Target, a bacterial HicB family antitoxin: MKRSELKVKAARYTKIVEWSDEDGCFVGSAPPLIGECCHGKDEAKVYAALCRIVEEWIEILERDGSKLPEPLAGKKFSGKFVLRVEPALHRRLAAKALAAGESLNSFCVKTLCKA

Starting binder, a nanobody: AVQLQASGGGFVQPGGSLRLSCAASGFDSDYLVIGWFRQAPGKEREFVSAINLDDGSTYYADSVKGRFTISRDNSKNTVYLQMNSLRAEDTATYYCARAYNGPPRGAYYEESYFVWGQGTQVTVSS

Backbone model:
Amino acid sequence: MKRSELKVKAARYTKIVEWSDEDGCFVGSAPPLIGECCHGKDEAKVYAALCRIVEEWIEILERDGSKLPEPLAGKKFSGKFVLRVEPALHRRLAAKALAAGESLNSFCVKTLCKA
Amino acid sequence: AVQLQASGGGFVQPGGSLRLSCAASGFDSDYLVIGWFRQAPGKEREFVSAINLDDGSTYYADSVKGRFTISRDNSKNTVYLQMNSLRAEDTATYYCARAYNGPPRGAYYEESYFVWGQGTQVTVSS
Repeated sequence: MKRSELKVKAARYTKIVEWSDEDGCFVGSAPPLIGECCHGKDEAKVYAALCRIVEEWIEILERDGSKLPEPLAGKKFSGKFVLRVEPALHRRLAAKALAAGESLNSFCVKTLCKA
Repeated sequence: AVQLQASGGGFVQPGGSLRLSCAASGFDSDYLVIGWFRQAPGKEREFVSAINLDDGSTYYADSVKGRFTISRDNSKNTVYLQMNSLRAEDTATYYCARAYNGPPRGAYYEESYFVWGQGTQVTVSS
């Protein structure tokens, strides 16, 4: 793959560098392509490493014949989706929502926010 | 083509020492972790030790702490595992592997490593 093509492909993936209280440092990732793959106290250095790692990881995936995950950048999400659960879980969630004085949707949203 | 090469294994008596080497062209010291794993016949591959090539941090399995030392030759793209006070339970094929330098906890997990060397056999027997 030509370097120019690689840089264009890498550009399509959102690169995230954020502080982690748990680790006491910045952590870099580029979902859905690669999870947490670099860290450090110097935010700019972490971002530079992340850019190089994304390029290298794309080369590895394509060399191995793997498909690249579709980038999330620019995707629109409606906030609506269908979740299929077993009837017993559905009943339990409905009962818990009722006990809490909430709609089933409101109760589930609160629970999912903890994910 | 092999990107990592583990070497230095051999036959040694209990209490003896060996030094394993992991060499590869193109090591990038800024965001890599080099790890050692071992697998005895009929057992799962287990973590032994790792070194962060950026800041020099080292990691050890409890079973090898105080006996094994991981280090890097700054003038060469080589990582060493010095194994002292060897025991029969250290008998295994030893592999070196490369991971990105994610959160420190990732250094312990086999799943973090994406390039693996061929193994080198270590046999500890009287």

The site combines a target helix (A49, R52, I53, E56, W57, I60), strand residues (V27, C37, C38, H39) and largely acidic loop residues (E22, D23, I34, E36). The nanobody's CDR1 loop meets the helix, while CDR3 reaches across all three regions. Numbering is sequential along each chain and follows no antibody scheme. Residues belong to the binder unless marked as the target's.

All structures and binding effects here are computed, and none is measured experimentally. Each mutant is made from, and compared with, the parent sequence, meaning the best design so far.

## Mutant 1

Can Y100F with G102K be regarded as beneficial for engaging the target?

Result: No, the pair is predicted to be detrimental. In CDR3, Y100 rests among target I34, C37, I53 and W57 and hydrogen-bonds to target E56, while the G102 backbone bonds to target H39. The mutant cannot be placed reliably. Phenylalanine lacks the hydroxyl and lysine may crowd the strand, so either could be responsible.

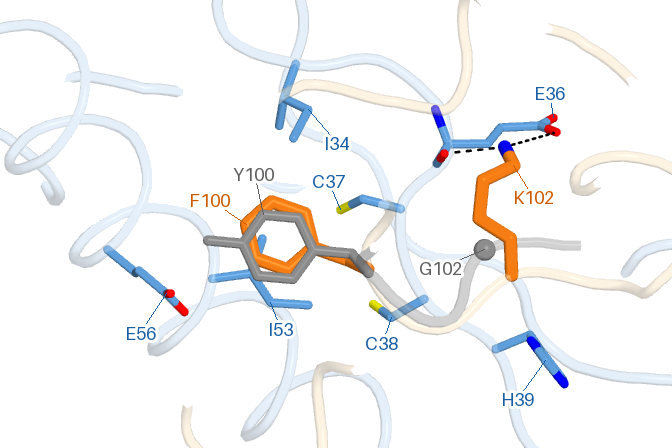
Y100F and G102K near target I34, C37, H39, I53 and E56, with old side chains gray, new ones orange and target residues blue. Each close-up shows one of several predicted models, with close polar atoms joined by dashes; a bond that most other predictions lack is treated as absent in the text.

## Mutant 2

Which direction does affinity move with Y31I and N101P?

Result: Upward, in the prediction, and both substitutions enter the parent sequence. In CDR1, I31 keeps tyrosine's contacts with target R52 and I53 and adds target A49. In CDR3, backbone pairing at position 101 shifts from target C37 and H39 to target C38 and H39. Elsewhere, R105 gains contact with target E22, and D54 loses its salt bridge to target K45. An aliphatic side chain may fit the helix better, and proline may steady the loop, but their effects are not separated.

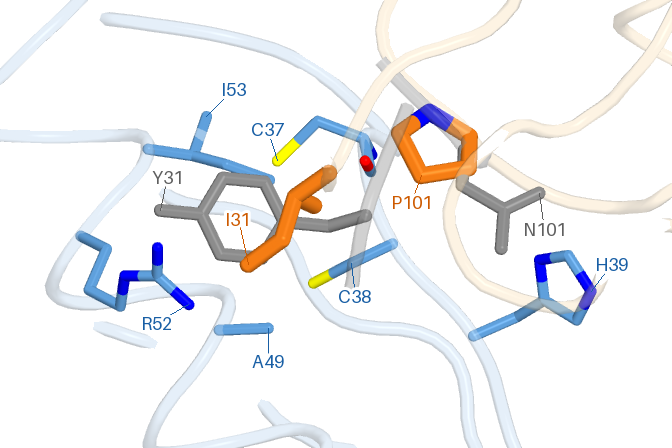
N101P and Y31I beside target C37, C38, H39, A49, R52 and I53.

## Mutant 3

What happens to binding with S29K and F114Y?

Result: It likely falls sharply. S29 in CDR1 has no stable target contact, whereas F114 in CDR3 leans against target W57. No dependable complex emerges for the mutant. A hydroxyl may be unwelcome at that nonpolar contact, though the lysine could also matter.

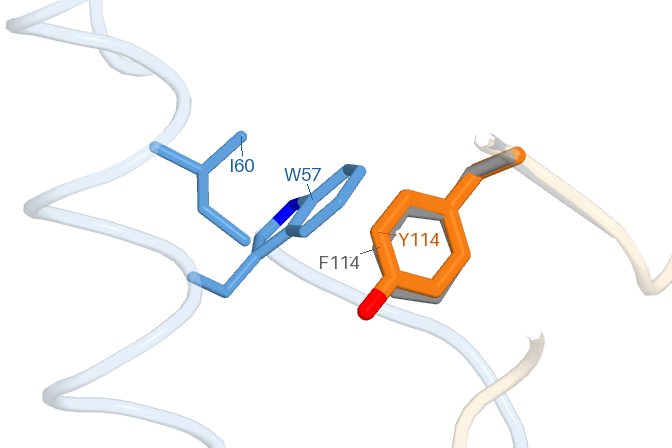
F114Y, overlaid on the parent's pose, beside target W57 and I60.

## Mutant 4

Is the mutant with Y100H and F114I predicted to be the better binder?

Result: No, it is predicted to be far worse. Both original rings touch target W57, and the mutant's position is uncertain. A smaller, more polar histidine and a branched isoleucine probably cover this hydrophobic patch less well.

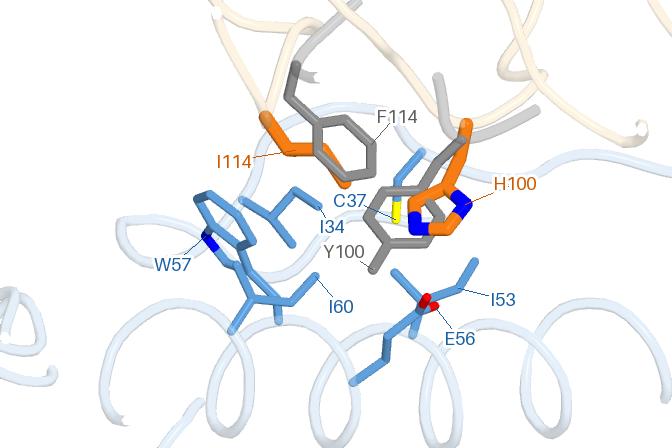
Y100H and F114I among target I34, C37, I53, E56, W57 and I60.

## Mutant 5

Is the mutant with I31V and P103E a poorer binder than the parent sequence?

Result: Yes, a much poorer one by prediction. Valine shortens the side chain facing the helix, and glutamate replaces a CDR3 proline lying against target V27 and E36. Repulsion from the acidic loops is plausible, although there is no trustworthy structure to show it.

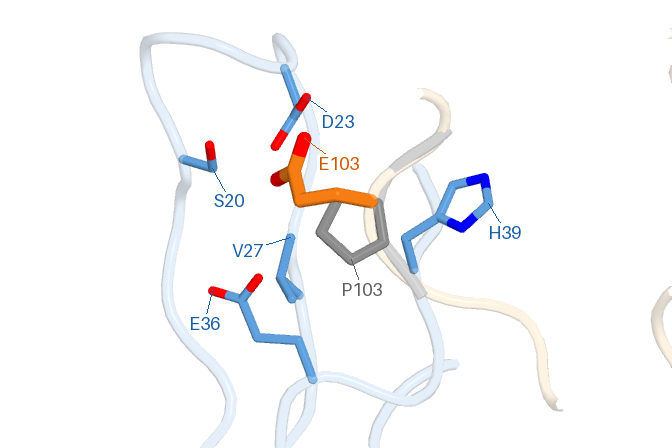
P103E, overlaid on the parent's pose, near target D23, V27, E36 and H39.

## Mutant 6

Can P101V with G102P be considered helpful for binding?

Result: No, the pair is predicted to be strongly detrimental. Both parent residues form backbone hydrogen bonds with target H39, and the mutant finds no clear binding mode. Proline at 102 removes a backbone NH and restricts the chain's angles, which may spoil the fit along the strand.

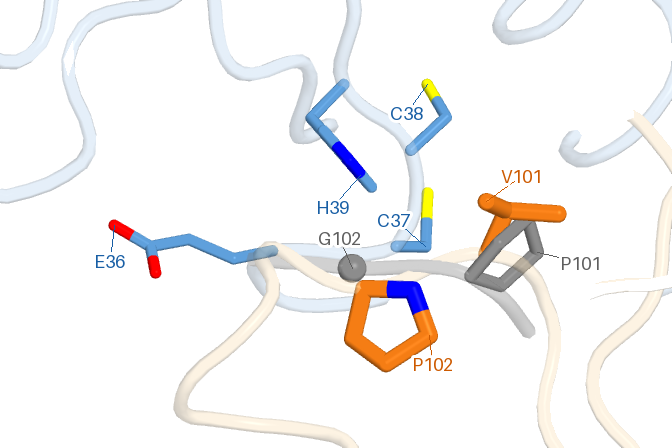
P101V and G102P alongside target E36, C37, C38 and H39.

## Mutant 7

Which way does affinity move with Y100I and P101W?

Result: Steeply downward, as modelled. Isoleucine gives up the ring nestled between target I34, I53 and W57, along with the hydrogen bond to target E56. Tryptophan adds bulk where the binder's backbone meets the strand. Either might explain why the mutant has no convincing placement.

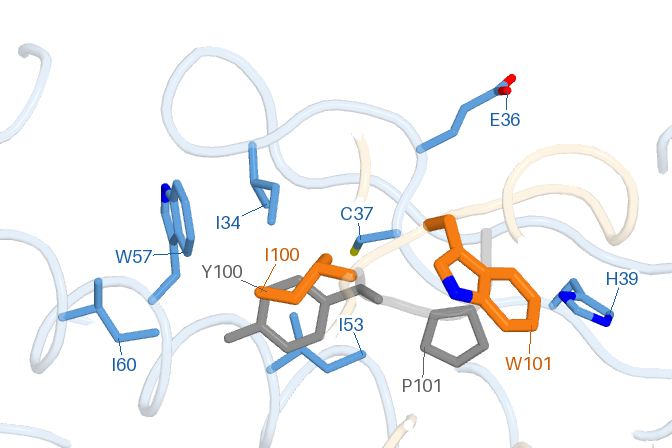
Y100I and P101W near target I34, C37, H39, I53 and W57.

## Mutant 8

What happens to binding with R98H and Y100A?

Result: It likely drops a long way. In the parent sequence, target E56 receives a salt bridge from R98 in CDR3 and a hydrogen bond from Y100. The mutant's contacts are unresolved, but mostly neutral histidine and tiny alanine would be poor partners for that carboxylate.

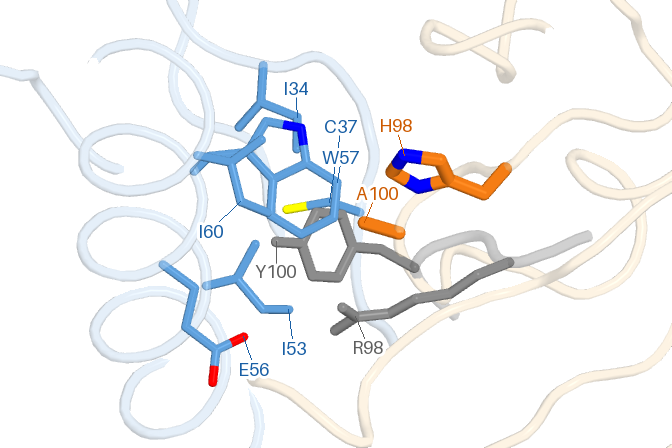
Y100A and R98H near target I34, I53, E56 and W57.

## Mutant 9

Are G102Y and P104K predicted to make a better binder?

Result: No, the prediction is far worse. G102 and P104 both meet target H39, and P104 also touches target D23. Replacing glycine and proline may distort this stretch of CDR3, outweighing any attraction between lysine and the nearby acids. The mutant's own geometry remains uncertain.

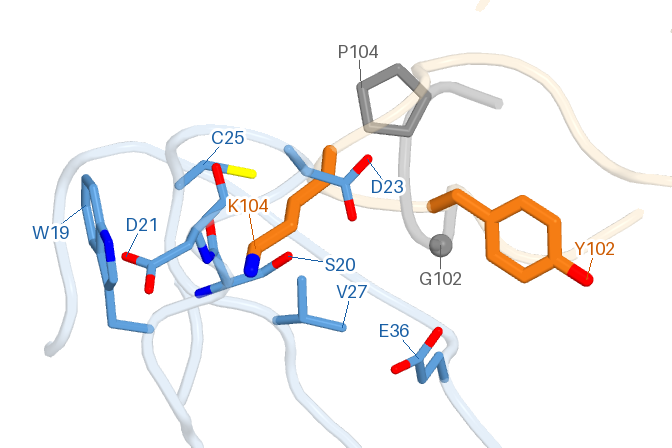
G102Y and P104K, overlaid on the parent's pose, near target W19, D21, D23, V27 and E36.

## Mutant 10

Do D55R and P101Q give a poorer binder than the parent sequence?

Result: Yes, a poorer predicted binder. D55 in CDR2 only grazes target H39, whereas P101 pairs with the strand's backbone. Glutamine may loosen the loop, but without a reliable complex an effect of the charge reversal at 55 is just as hard to exclude.

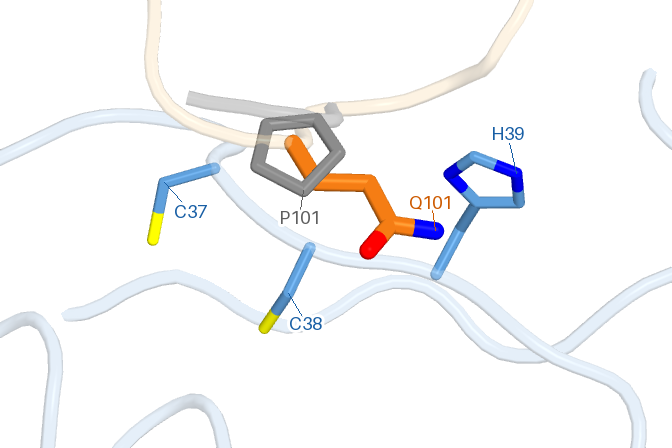
P101Q, overlaid on the parent's pose, beside target C37, C38 and H39.

## Mutant 11

Can I31L with Y100D be regarded as beneficial?

Result: No, the pair is computed to be highly detrimental. Leucine preserves the hydrophobic character facing target A49 and I53. Aspartate, however, replaces a well-enclosed ring with a negative charge near target E56, making it the likelier cause. No credible bound arrangement is found.

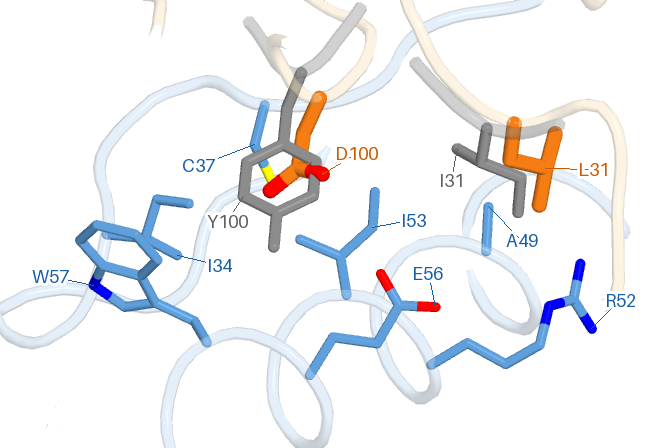
Y100D and I31L near target I34, A49, R52, I53, E56 and W57.

## Mutant 12

Which direction does affinity take with R98H and P101W?

Result: Far downward, by prediction. Histidine probably forfeits the salt bridge to target E56, and tryptophan removes proline's restraint beside target C38 and H39. The mutant cannot be positioned with confidence. Both substitutions appear in earlier losing pairs, but neither is tested alone.

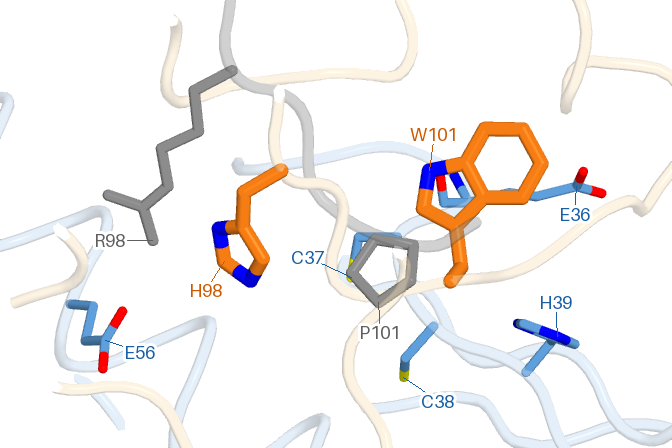
P101W and R98H beside target C37, C38, H39 and E56.

## Mutant 13

What becomes of binding with P101W and F114L?

Result: It likely weakens greatly. Tryptophan again replaces the strand-pairing proline, while leucine offers target W57 a nonpolar surface without a ring. The new contacts are unknown, but the loss fits a preference for proline at 101, phenylalanine at 114, or both.

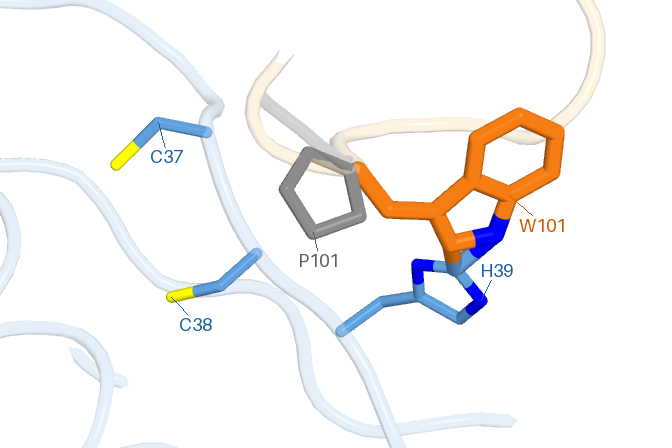
P101W next to target C37, C38 and H39.

## Mutant 14

Is the mutant with D55N and R105Y predicted to bind better?

Result: No, it is predicted to bind far worse. D55N is a mild change at the interface's edge, but R105 in CDR3 forms salt bridges with target E22 and D23. Tyrosine cannot supply that positive charge, which may be why no settled complex appears.

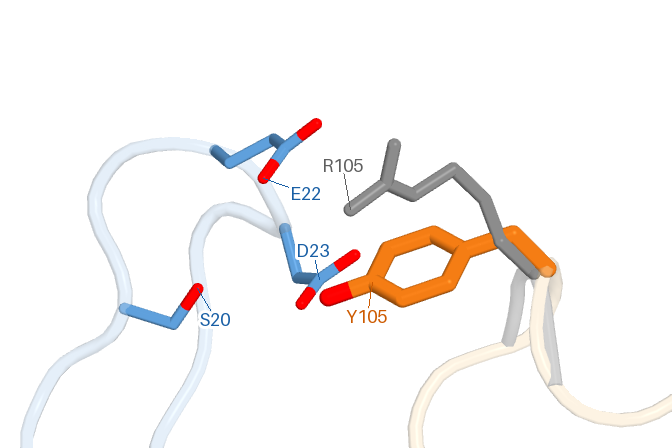
R105Y, overlaid on the parent's pose, near target S20, E22 and D23.

## Mutant 15

Is the mutant with I31L and D54G a poorer binder than the parent sequence?

Result: No, it is predicted to be a far better one, and both substitutions are carried forward. L31 touches target A49, R52 and I53, just as isoleucine does. Position 54 in CDR2 has no stable contact before or after, and P104 loses its contact with target D23.

These contacts do not explain the gain. Leucine may fit the helix more comfortably, or glycine may relax CDR2 and remove a negative charge near an acidic target. The outcome also points toward Y100D as the problem in mutant 11.

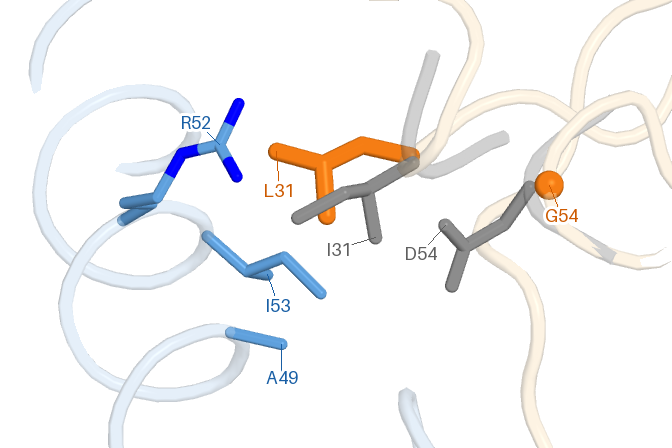
I31L and D54G, with target A49, R52 and I53.

## Mutant 16

Can D30G with R98F be regarded as beneficial for engaging the target?

Result: No, the pair is predicted to be severely detrimental. The salt bridges from D30 to target R52 and from R98 to target E56 disappear, and neither replacement makes a lasting contact. D28 also loses its bridge to target R52. Backbone pairing by P101 shifts from target H39 to target C38, and V2 gains contact with target I60, apparently too little to offset the lost charge pairs.

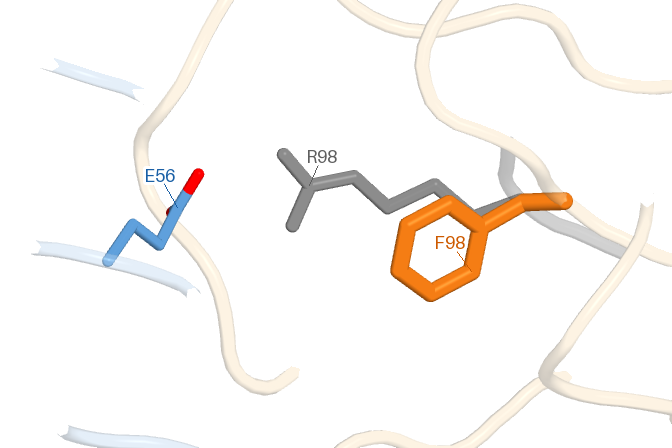
R98F near target E56.

## Mutant 17

Where does affinity move with D30F and G102L?

Result: Sharply downward, as computed. Phenylalanine cannot form a salt bridge with target R52, and leucine adds bulk where glycine approaches target H39. The mutant has no well-defined placement. Every replacement of G102 accompanies a loss, suggesting a need for its small size or backbone freedom.

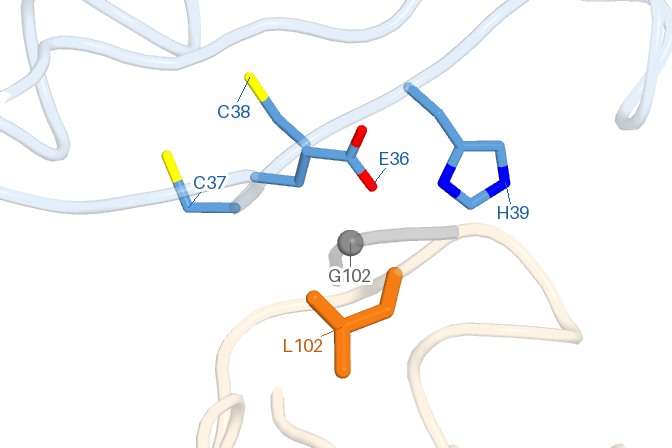
G102L beside target E36, C37, C38 and H39.

## Mutant 18

What happens to binding with L32S and G106L?

Result: It likely rises greatly, and both substitutions are kept. In CDR3, L106 lies against target E36, where glycine makes no stable contact. Position 32 in CDR1 has no steady partner in either form, and D30 loses its salt bridge to target R52. The added leucine surface is a plausible cause, though S32 could help indirectly through loop shape.

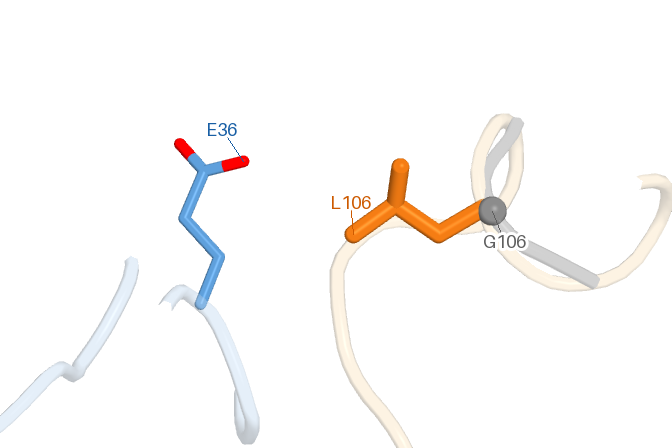
G106L next to target E36.

## The best design

Mutant 18 is the best overall, with a confidently modelled interface and far better predicted binding than the start. It carries Y31L, L32S, D54G, N101P and G106L.

Final sequence: AVQLQASGGGFVQPGGSLRLSCAASGFDSDLSVIGWFRQAPGKEREFVSAINLGDGSTYYADSVKGRFTISRDNSKNTVYLQMNSLRAEDTATYYCARAYPGPPRLAYYEESYFVWGQGTQVTVSS

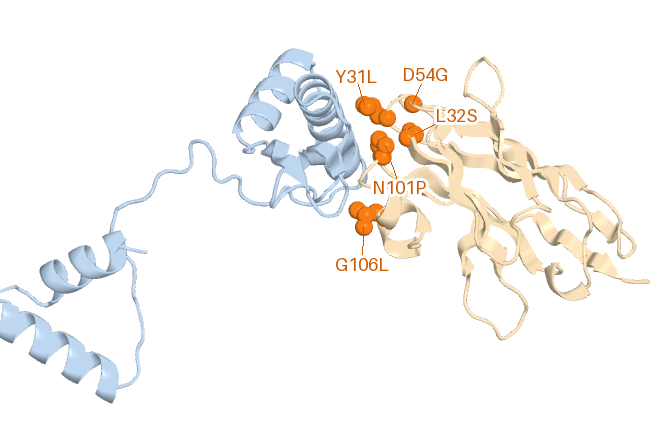
The final complex, with the target pale blue, the binder pale orange and side chains that differ from the start as orange spheres.

## What does this target want from a binder?

Along the helix, the predictions favor hydrophobic contact flanked by complementary charges. Leucine at 31 covers target A49, R52 and I53, and phenylalanine at 114 meets target W57. Tyrosine at 100 spans helix and strand while hydrogen-bonding to target E56. R98 pairs with that same glutamate and D28 with target R52, whereas the D30 bridge appears dispensable.

At the strand, they favor proline at 101 and glycine at 102, whose backbones bond to target H39, followed by P103 against target V27 and P104 against target H39. The acidic loops suit arginine at 105, bridging to target E22, D23 and E36, with leucine at 106 alongside.

The predictions argue against replacing Y100 or F114, enlarging G102, exchanging the CDR3 prolines, removing the positive charge at 98 or 105, and placing acids at 100 or 103. Because substitutions come in pairs, each preference is an inference, best supported at positions 100, 101, 102 and 114, where several different replacements accompany weaker predicted binding.